Designing a nanobody against PqqD

An asparagine sits in a short loop of PqqD, just where a strand gives way to a helix, with an amide side chain and a backbone that can both form hydrogen bonds. Our target was this protein, coenzyme PQQ synthesis protein D from Streptosporangiaceae, and the binder was a 114-residue nanobody. All structures here were modeled, so every effect on binding is a prediction rather than a measurement.

Target sequence: MSYVRHPQVLWDDVDGQLVLCHTETAQYYELNPMGEKLWRACDGIDLEAMTRLLAETHPEVDLASLAGDVRSYVATLLEENLLCLREG

Starting nanobody: QVQLVESGGGLVQVGGSLRLSCVVSGSIFSGNSMGWYRQAPGKRREMVADIDPYGDPDYAGSVKGRFTISRDNAKKTSYLQMNNVKPEDTGVYYCRLNFVKFYWGQGTQVTVSS

Predicted complex (target, then binder):
Amino acid sequence: MSYVRHPQVLWDDVDGQLVLCHTETAQYYELNPMGEKLWRACDGIDLEAMTRLLAETHPEVDLASLAGDVRSYVATLLEENLLCLREG
Amino acid sequence: QVQLVESGGGLVQVGGSLRLSCVVSGSIFSGNSMGWYRQAPGKRREMVADIDPYGDPDYAGSVKGRFTISRDNAKKTSYLQMNNVKPEDTGVYYCRLNFVKFYWGQGTQVTVSS
């Protein structure tokens, strides 16, 4: 299973903060640094690869916790219709 | 649903200490930034402290050196230790979860008396 950014979501840096705008709902979202890193990688990436991406910059956090955070991040973005699931 | 519940507010004397807690339920914690904001009557809500998911804190200048933010990811809890409190610290303190979107608690009153 891999995930891609929803095509109707625009995003740009605003004052050093990544801001998303869902053009269908007119909702705006501000991502923290972790969320930004994962968002930029959501171009056909799976959960394991997202977890490894966070582990590279957060070696002090155990892998199980990072995997849990990734699952929660993806679940939230799916709920907000910001990501699309792409089944291979 | 994500819920944030603050506790630990109350009456505290000038120069005293108070510890606020914020428990997150209904969703994730360890991948989120947590923050504490406060609002005095007639003033805008202002940032007090923020701690990112990996434990790096940031503070408003007015509280630096007196307040400490921390988090316990196993308990899904953020703490604000308030030391050497001043009358200007009086207000309603709100917990904020910053992930994809902002979640707010209902607030806990802190009143600093002389």
């Amino acid at each position: 299973m891999s995930y891609v950014r929803h095509p109707q979501v625009l995003w740009d840096d605003v004052d050093g903060q990544l801001v998303l705008c869902h053009t269908e709902t007119a909702q705006y979202y501000e991502l923290n640094p972790m969320g930004e890193k994962l968002w930029r990688a959501c171009d056909g990436i799976d959960l394991e690869a997202m977890t490894r991406l966070l582990a590279e910059t957060h070696p002090e956090v155990d892998l199980a916790s990072l995997a849990g955070d990734v699952r929660s991040y993806v679940a939230t973005l799916l709920e907000e219709n910001l990501l699309c699931l792409r089944e291979g | 649903q994500v819920q944030l519940v603050e506790s630990g507010g109350g009456l505290v004397q000038v120069g005293g200490s108070l510890r606020l807690s914020c428990v997150v339920s209904g969703s994730i914690f360890s991948g989120n930034s947590m923050g504490w904001y406060r609002q005095a009557p007639g003033k805008r809500r202002e940032m007090v402290a923020d701690i990112d998911p990996y434990g790096d804190p940031d503070y408003a200048g007015s509280v630096k050196g007196r307040f400490t933010i921390s988090r316990d990811n196993a308990k899904k809890t953020s703490y604000l230790q308030m030391n050497n409190v001043k009358p200007e610290d009086t207000g309603v303190y709100y917990c904020r979860l910053n992930f994809v979107k902002f979640y707010w608690g209902q607030g806990t009153q802190v009143t600093v008396s002389s």

Numbering runs sequentially along each chain, not by an antibody scheme. In the starting model, the asparagine, target N32, was hydrogen bonded to the backbone of binder G31 in CDR1 and N98 in CDR3. The rest of the CDR3 contacts spanned the target's strand around Y29 and its helix around Y73, while CDR2 reached target H58 and V61. Each mutant was built on and compared with the template, the best design up to that point.

The first mutant was Y54->F/N98->W/F102->Y. In CDR2, Y54 had rested against target H58 and V61, while in CDR3, N98 had its bond to target N32 and F102 lay against target E30. Predicted affinity increased sharply, and this became the template. W98 kept the backbone bond, added one to the backbone of target E30, and spread over target Q17 and E30 through P33. F54 met target P33, M34 and H58, and Y102 hydrogen bonded to E30. The broad tryptophan surface may have helped, but the three mutations share the credit.

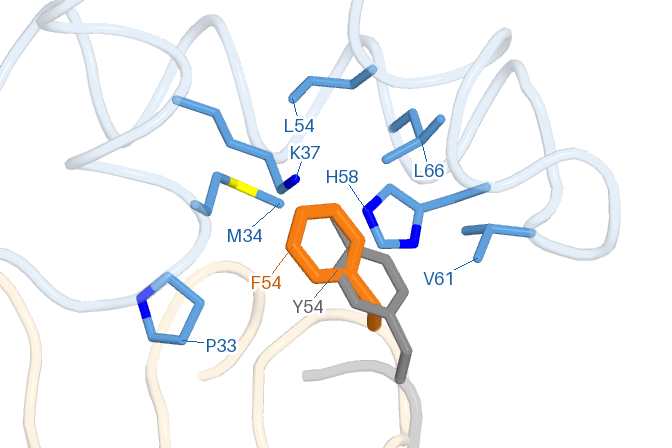
Y54->F near target P33, M34, H58 and V61, with the old side chain in gray, the new one in orange and target residues in blue. Here and below, any dashes link polar atoms that lie close in one sampled model; the text follows the consensus of the predictions, so the two can differ.

V100->F enlarged a CDR3 residue nestled among target Y29, L31, Y73 and T76. It scored below the template. The ring reached target L77, E80 and L82 but gave up Y73, which suggests that the compact valine fitted this spot better.

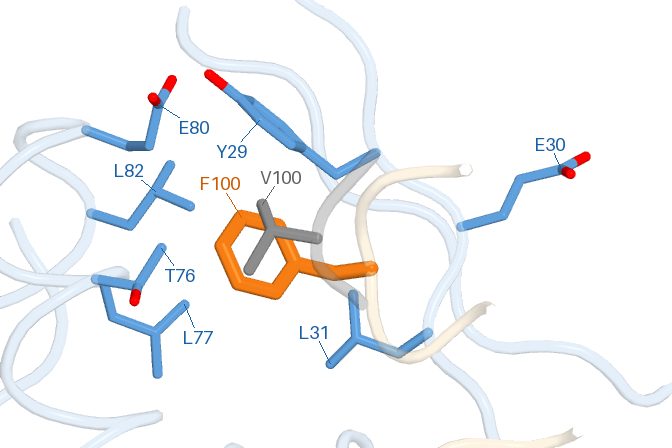
V100->F among target Y29, L31, T76, L77, E80 and L82.

G31->E added an acidic side chain to CDR1, where glycine had touched target N32 through its backbone. Predicted affinity fell steeply, and no reliable binding arrangement emerged. Repulsion from nearby target D69 is a plausible cause.

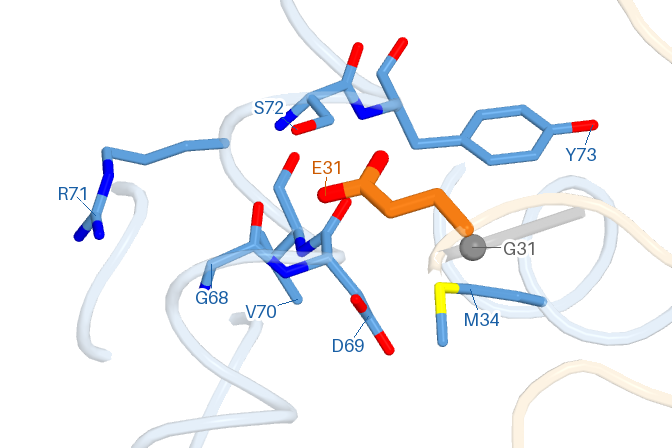
G31->E, laid onto the template's pose, near target M34, D69 and Y73.

G31->Y gave the same glycine an aromatic ring. This mutant underperformed in silico. It kept the backbone bond and gained contacts with target M34, H58, L66 and Y73, so the contacts alone did not explain the decline.

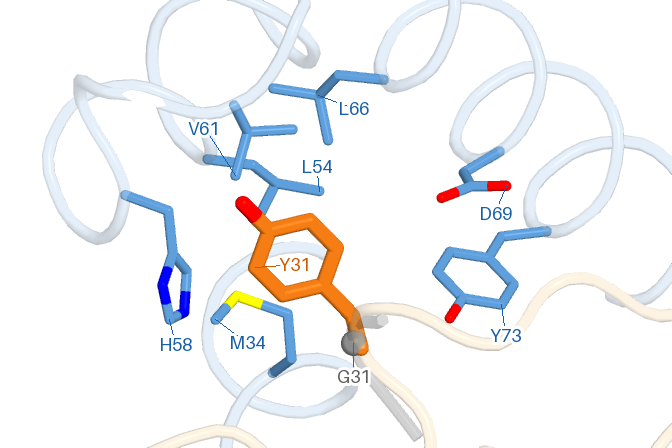
G31->Y near target M34, H58, L66 and Y73, with the old binder laid onto the new pose.

F54->L/W98->L replaced two aromatics, one lying on target P33, M34 and H58, the other along E30 through P33. The pair was predicted to diminish binding greatly. The model could not place the binder with confidence, perhaps because leucine cannot supply a ring's broad face, though either mutation could have been responsible.

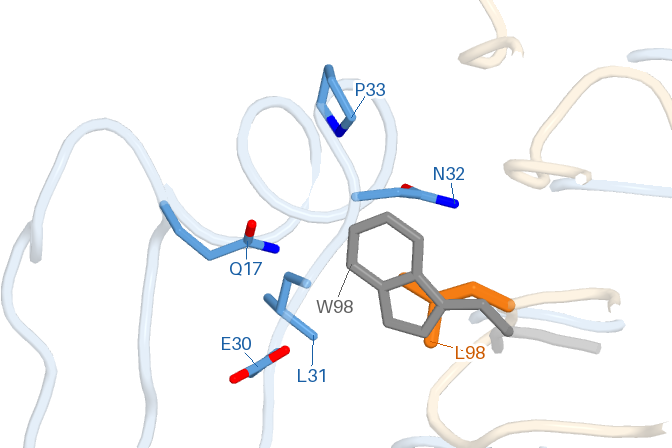
W98->L beside target Q17, E30, L31, N32 and P33.

F99->H changed a CDR3 residue that leaned on target Y73 and T76 and used its backbone to bond with target N32 and Y73. It scored far above the template and took its place. Histidine kept all those contacts, and the differences appeared next door: binder V100 gained a backbone-to-backbone bond with target E30, and K101 reached target Q27 and Y29 while losing its salt bridge to E80. The smaller, more polar ring may have let CDR3 settle along the target's strand.

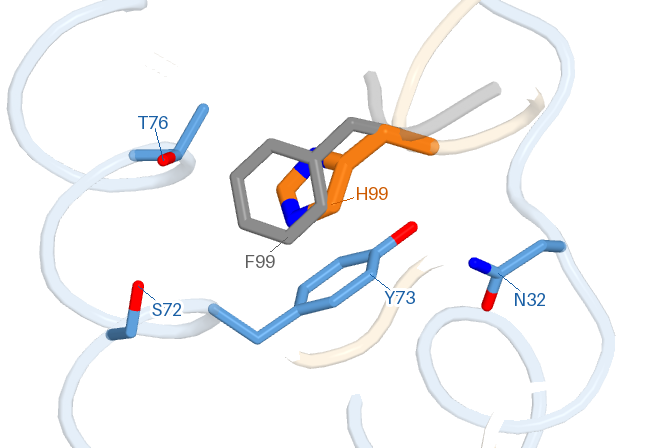
F99->H beside target N32, S72, Y73 and T76.

F54->Q put an amide in place of a ring that now contacted target M34, L54, H58 and L66. Predicted affinity was much lower. Glutamine only grazed H58, the binder shifted, and G31 lost its bond to target N32. A polar side chain seems a poor match for this largely greasy patch.

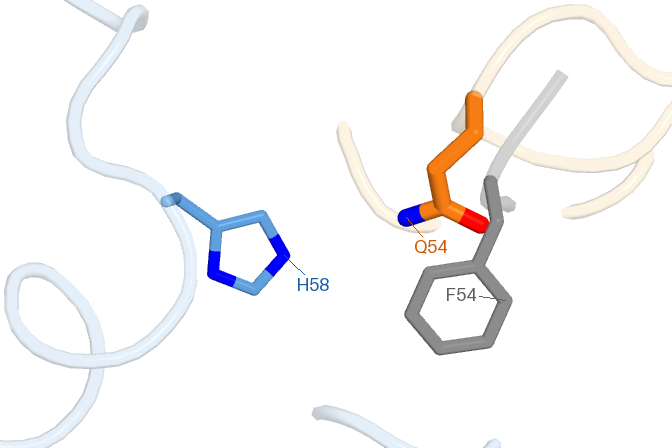
F54->Q near target H58, with the old binder laid onto the new pose.

F54->I offered that patch a branched hydrophobic residue instead of the ring. It underperformed by a wide margin in silico. Isoleucine touched only target H58 and V61, so the site probably needs phenylalanine's reach and flat shape as well as its hydrophobicity.

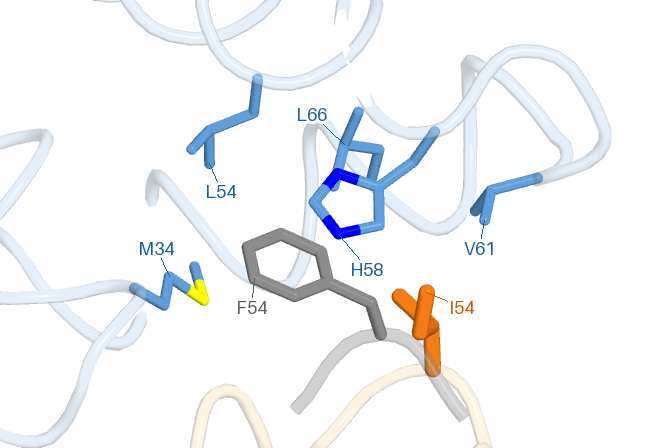
F54->I among target M34, L54, H58, V61 and L66.

S30->N/G31->S/P53->G altered CDR1 and CDR2 together. S30 had hydrogen bonded to target D69, G31 to target N32, and P53 had sat against target N32, P33 and M34. The mutant scored far below the template. S31 kept the backbone bond, but N30 scarcely met D69 and G53 made no lasting contact. Losing either of those holds, or the stiffness of proline, could account for the drop.

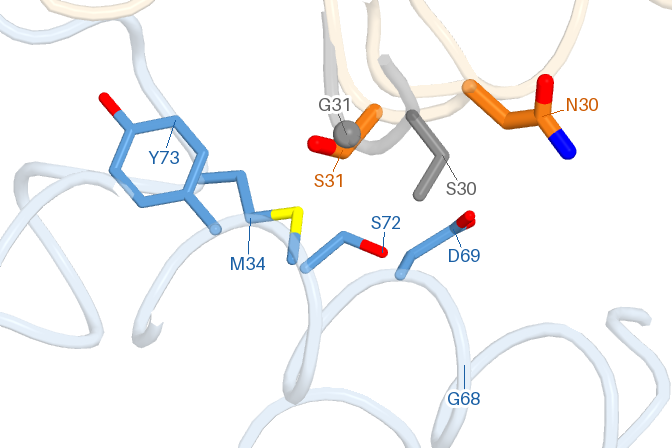
G31->S and S30->N near target M34, D69 and Y73.

G31->P/D56->E changed the glycine bonded to target N32 and a CDR2 aspartate close to the like-charged target E60. Predicted affinity decreased. P31 retained the bond and touched target M34, D69 and Y73, while E56 found no stable partner. Binder S30 lost target D69 and P53 lost M34, hinting that proline disturbed its surroundings, although its effect was not isolated.

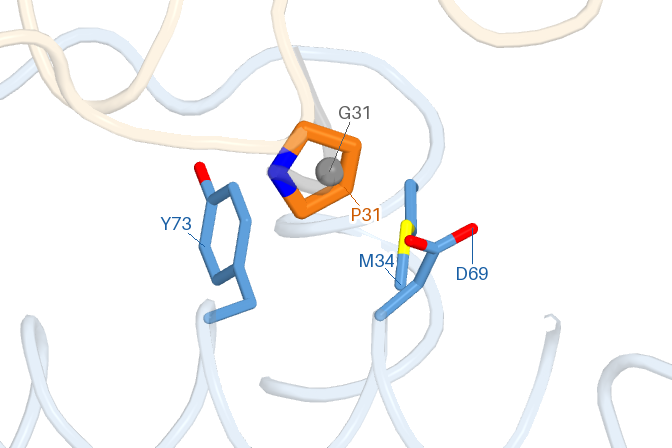
G31->P beside target M34, D69 and Y73.

N32->S/K101->R paired a CDR1 residue that only brushed target N32 with the lysine that bonded to target Q27 and lay on Y29. This mutant outperformed the template in silico and was carried forward. S32 remained marginal, while R101 kept the lysine's contacts and added a hydrogen bond to the backbone of target Y28. Arginine's additional donors offer a likely explanation, but the serine may also have contributed.

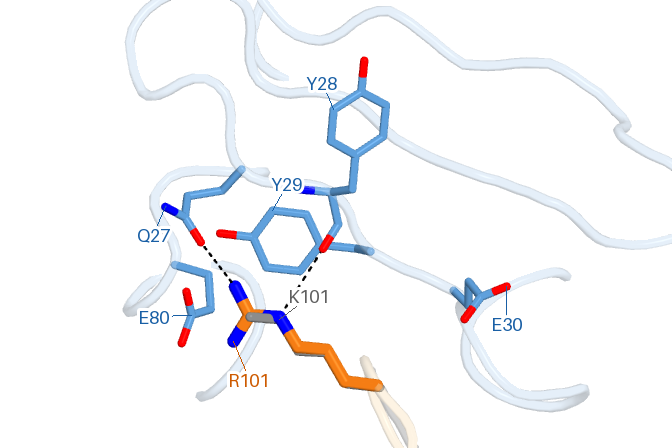
K101->R near target Q27, Y28, Y29 and E80.

S33->N lengthened a CDR1 residue that had hardly reached target N32 and P33. It was predicted to boost binding and became the template. N33 hydrogen bonded to target N32, so the longer amide apparently closed a gap that serine had left open.

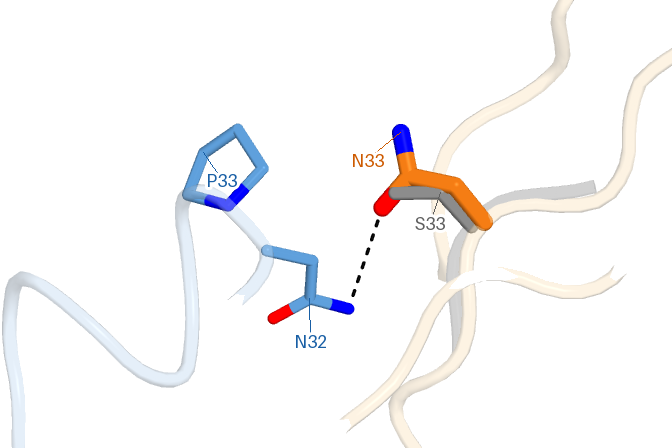
S33->N beside target N32 and P33.

I28->F/N33->D/W98->F changed a CDR1 residue skimming target T76, the new partner of target N32, and the tryptophan bonded to target E30 and N32. Predicted affinity dropped heavily. The binder moved, with F28 meeting target L38, L54, D69 and Y73 and binder F54 losing H58, V61 and L66. D33 still bonded to target N32, but F98 made neither of tryptophan's bonds. The new contacts seem to have displaced better ones, though no single mutation can be blamed.

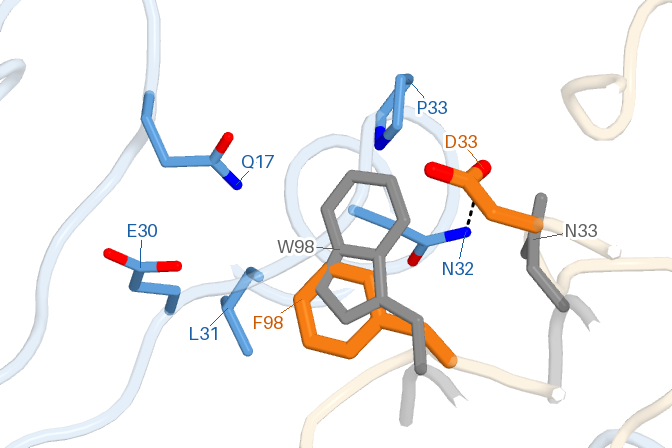
W98->F and N33->D near target E30, L31, N32 and P33.

W98->T shrank the residue that covered target L31, N32 and P33 and bonded to the E30 backbone. Predicted affinity was lower. Threonine held only target N32, and binder R101 traded its Y28 bond for a salt bridge with target E80. This single change supports the idea that tryptophan's large face and ring NH help hold CDR3 in place.

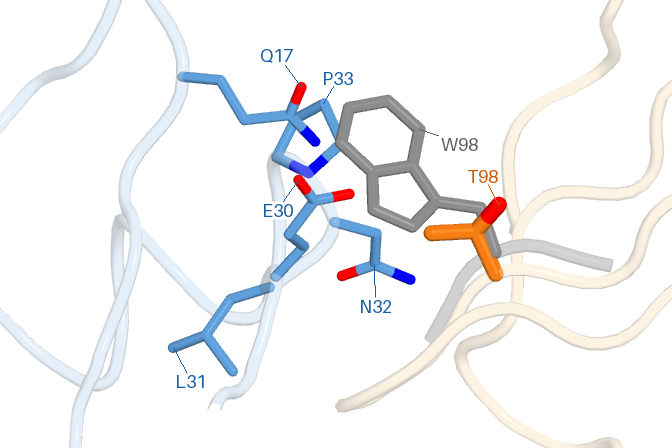
W98->T beside target E30, L31, N32 and P33.

G31->L placed an aliphatic side chain on the glycine that bonded to target N32. It scored about level with the template, which was retained. Leucine kept the bond and touched target M34, D69, V70 and Y73. There was evidently room for a side chain, but filling it brought no net gain.

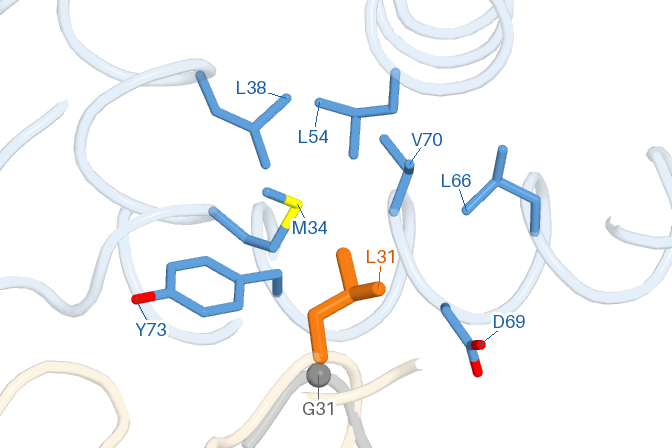
G31->L among target M34, D69, V70 and Y73.

S32->R/D56->E/R101->S changed the serine at the edge of target N32, the aspartate near target E60, and the arginine holding target Q27, Y28 and Y29. The combination was predicted to diminish binding severely. No dependable pose was found. Loss of the CDR3 arginine or crowding by the new one in CDR1 might be responsible, but the effects could not be separated.

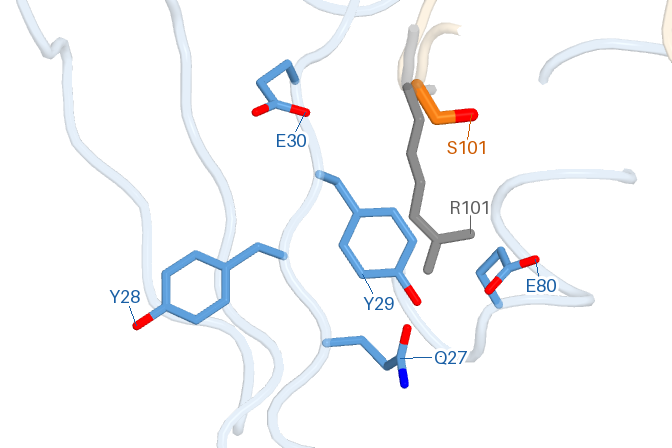
R101->S, laid onto the template's pose, near target Q27, Y28 and Y29.

The best design overall carried N32->S/S33->N/Y54->F/N98->W/F99->H/K101->R/F102->Y. It scored far above the starting nanobody, and its interface was modeled with confidence.

Final nanobody: QVQLVESGGGLVQVGGSLRLSCVVSGSIFSGSNMGWYRQAPGKRREMVADIDPFGDPDYAGSVKGRFTISRDNAKKTSYLQMNNVKPEDTGVYYCRLWHVRYYWGQGTQVTVSS

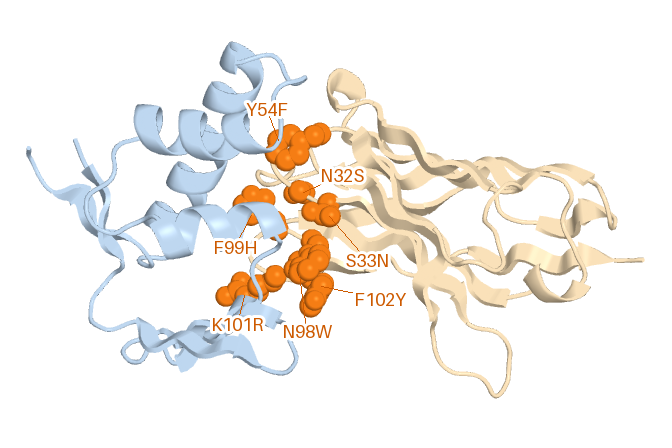
The final complex, with the target in pale blue, the binder in pale orange and side chains that differ from the start as orange spheres.

For this target, the predictions favor a binder that surrounds target N32 with hydrogen bonds, from its backbone at 31, 98 and 99 and from an asparagine at 33. CDR3 carries much of the interface, with tryptophan at 98 over target L31 through P33, histidine at 99 against Y73 and T76, and a compact valine at 100. The best design also had arginine at 101 and tyrosine at 102 bonding to the target's strands, though neither was tested alone. The patch around target H58 and L66 favors phenylalanine at binder 54, and the neighboring P53 and the S30 bond to target D69 look worth keeping.

The models argue against glutamine or isoleucine at 54, a small residue at 98, a bulky ring at 100, and glutamate or tyrosine at 31, where glycine suffices and leucine is tolerated. Extra contacts alone did not reliably raise predicted affinity, and the gains came in designs that kept the bonds to target N32 and built on them.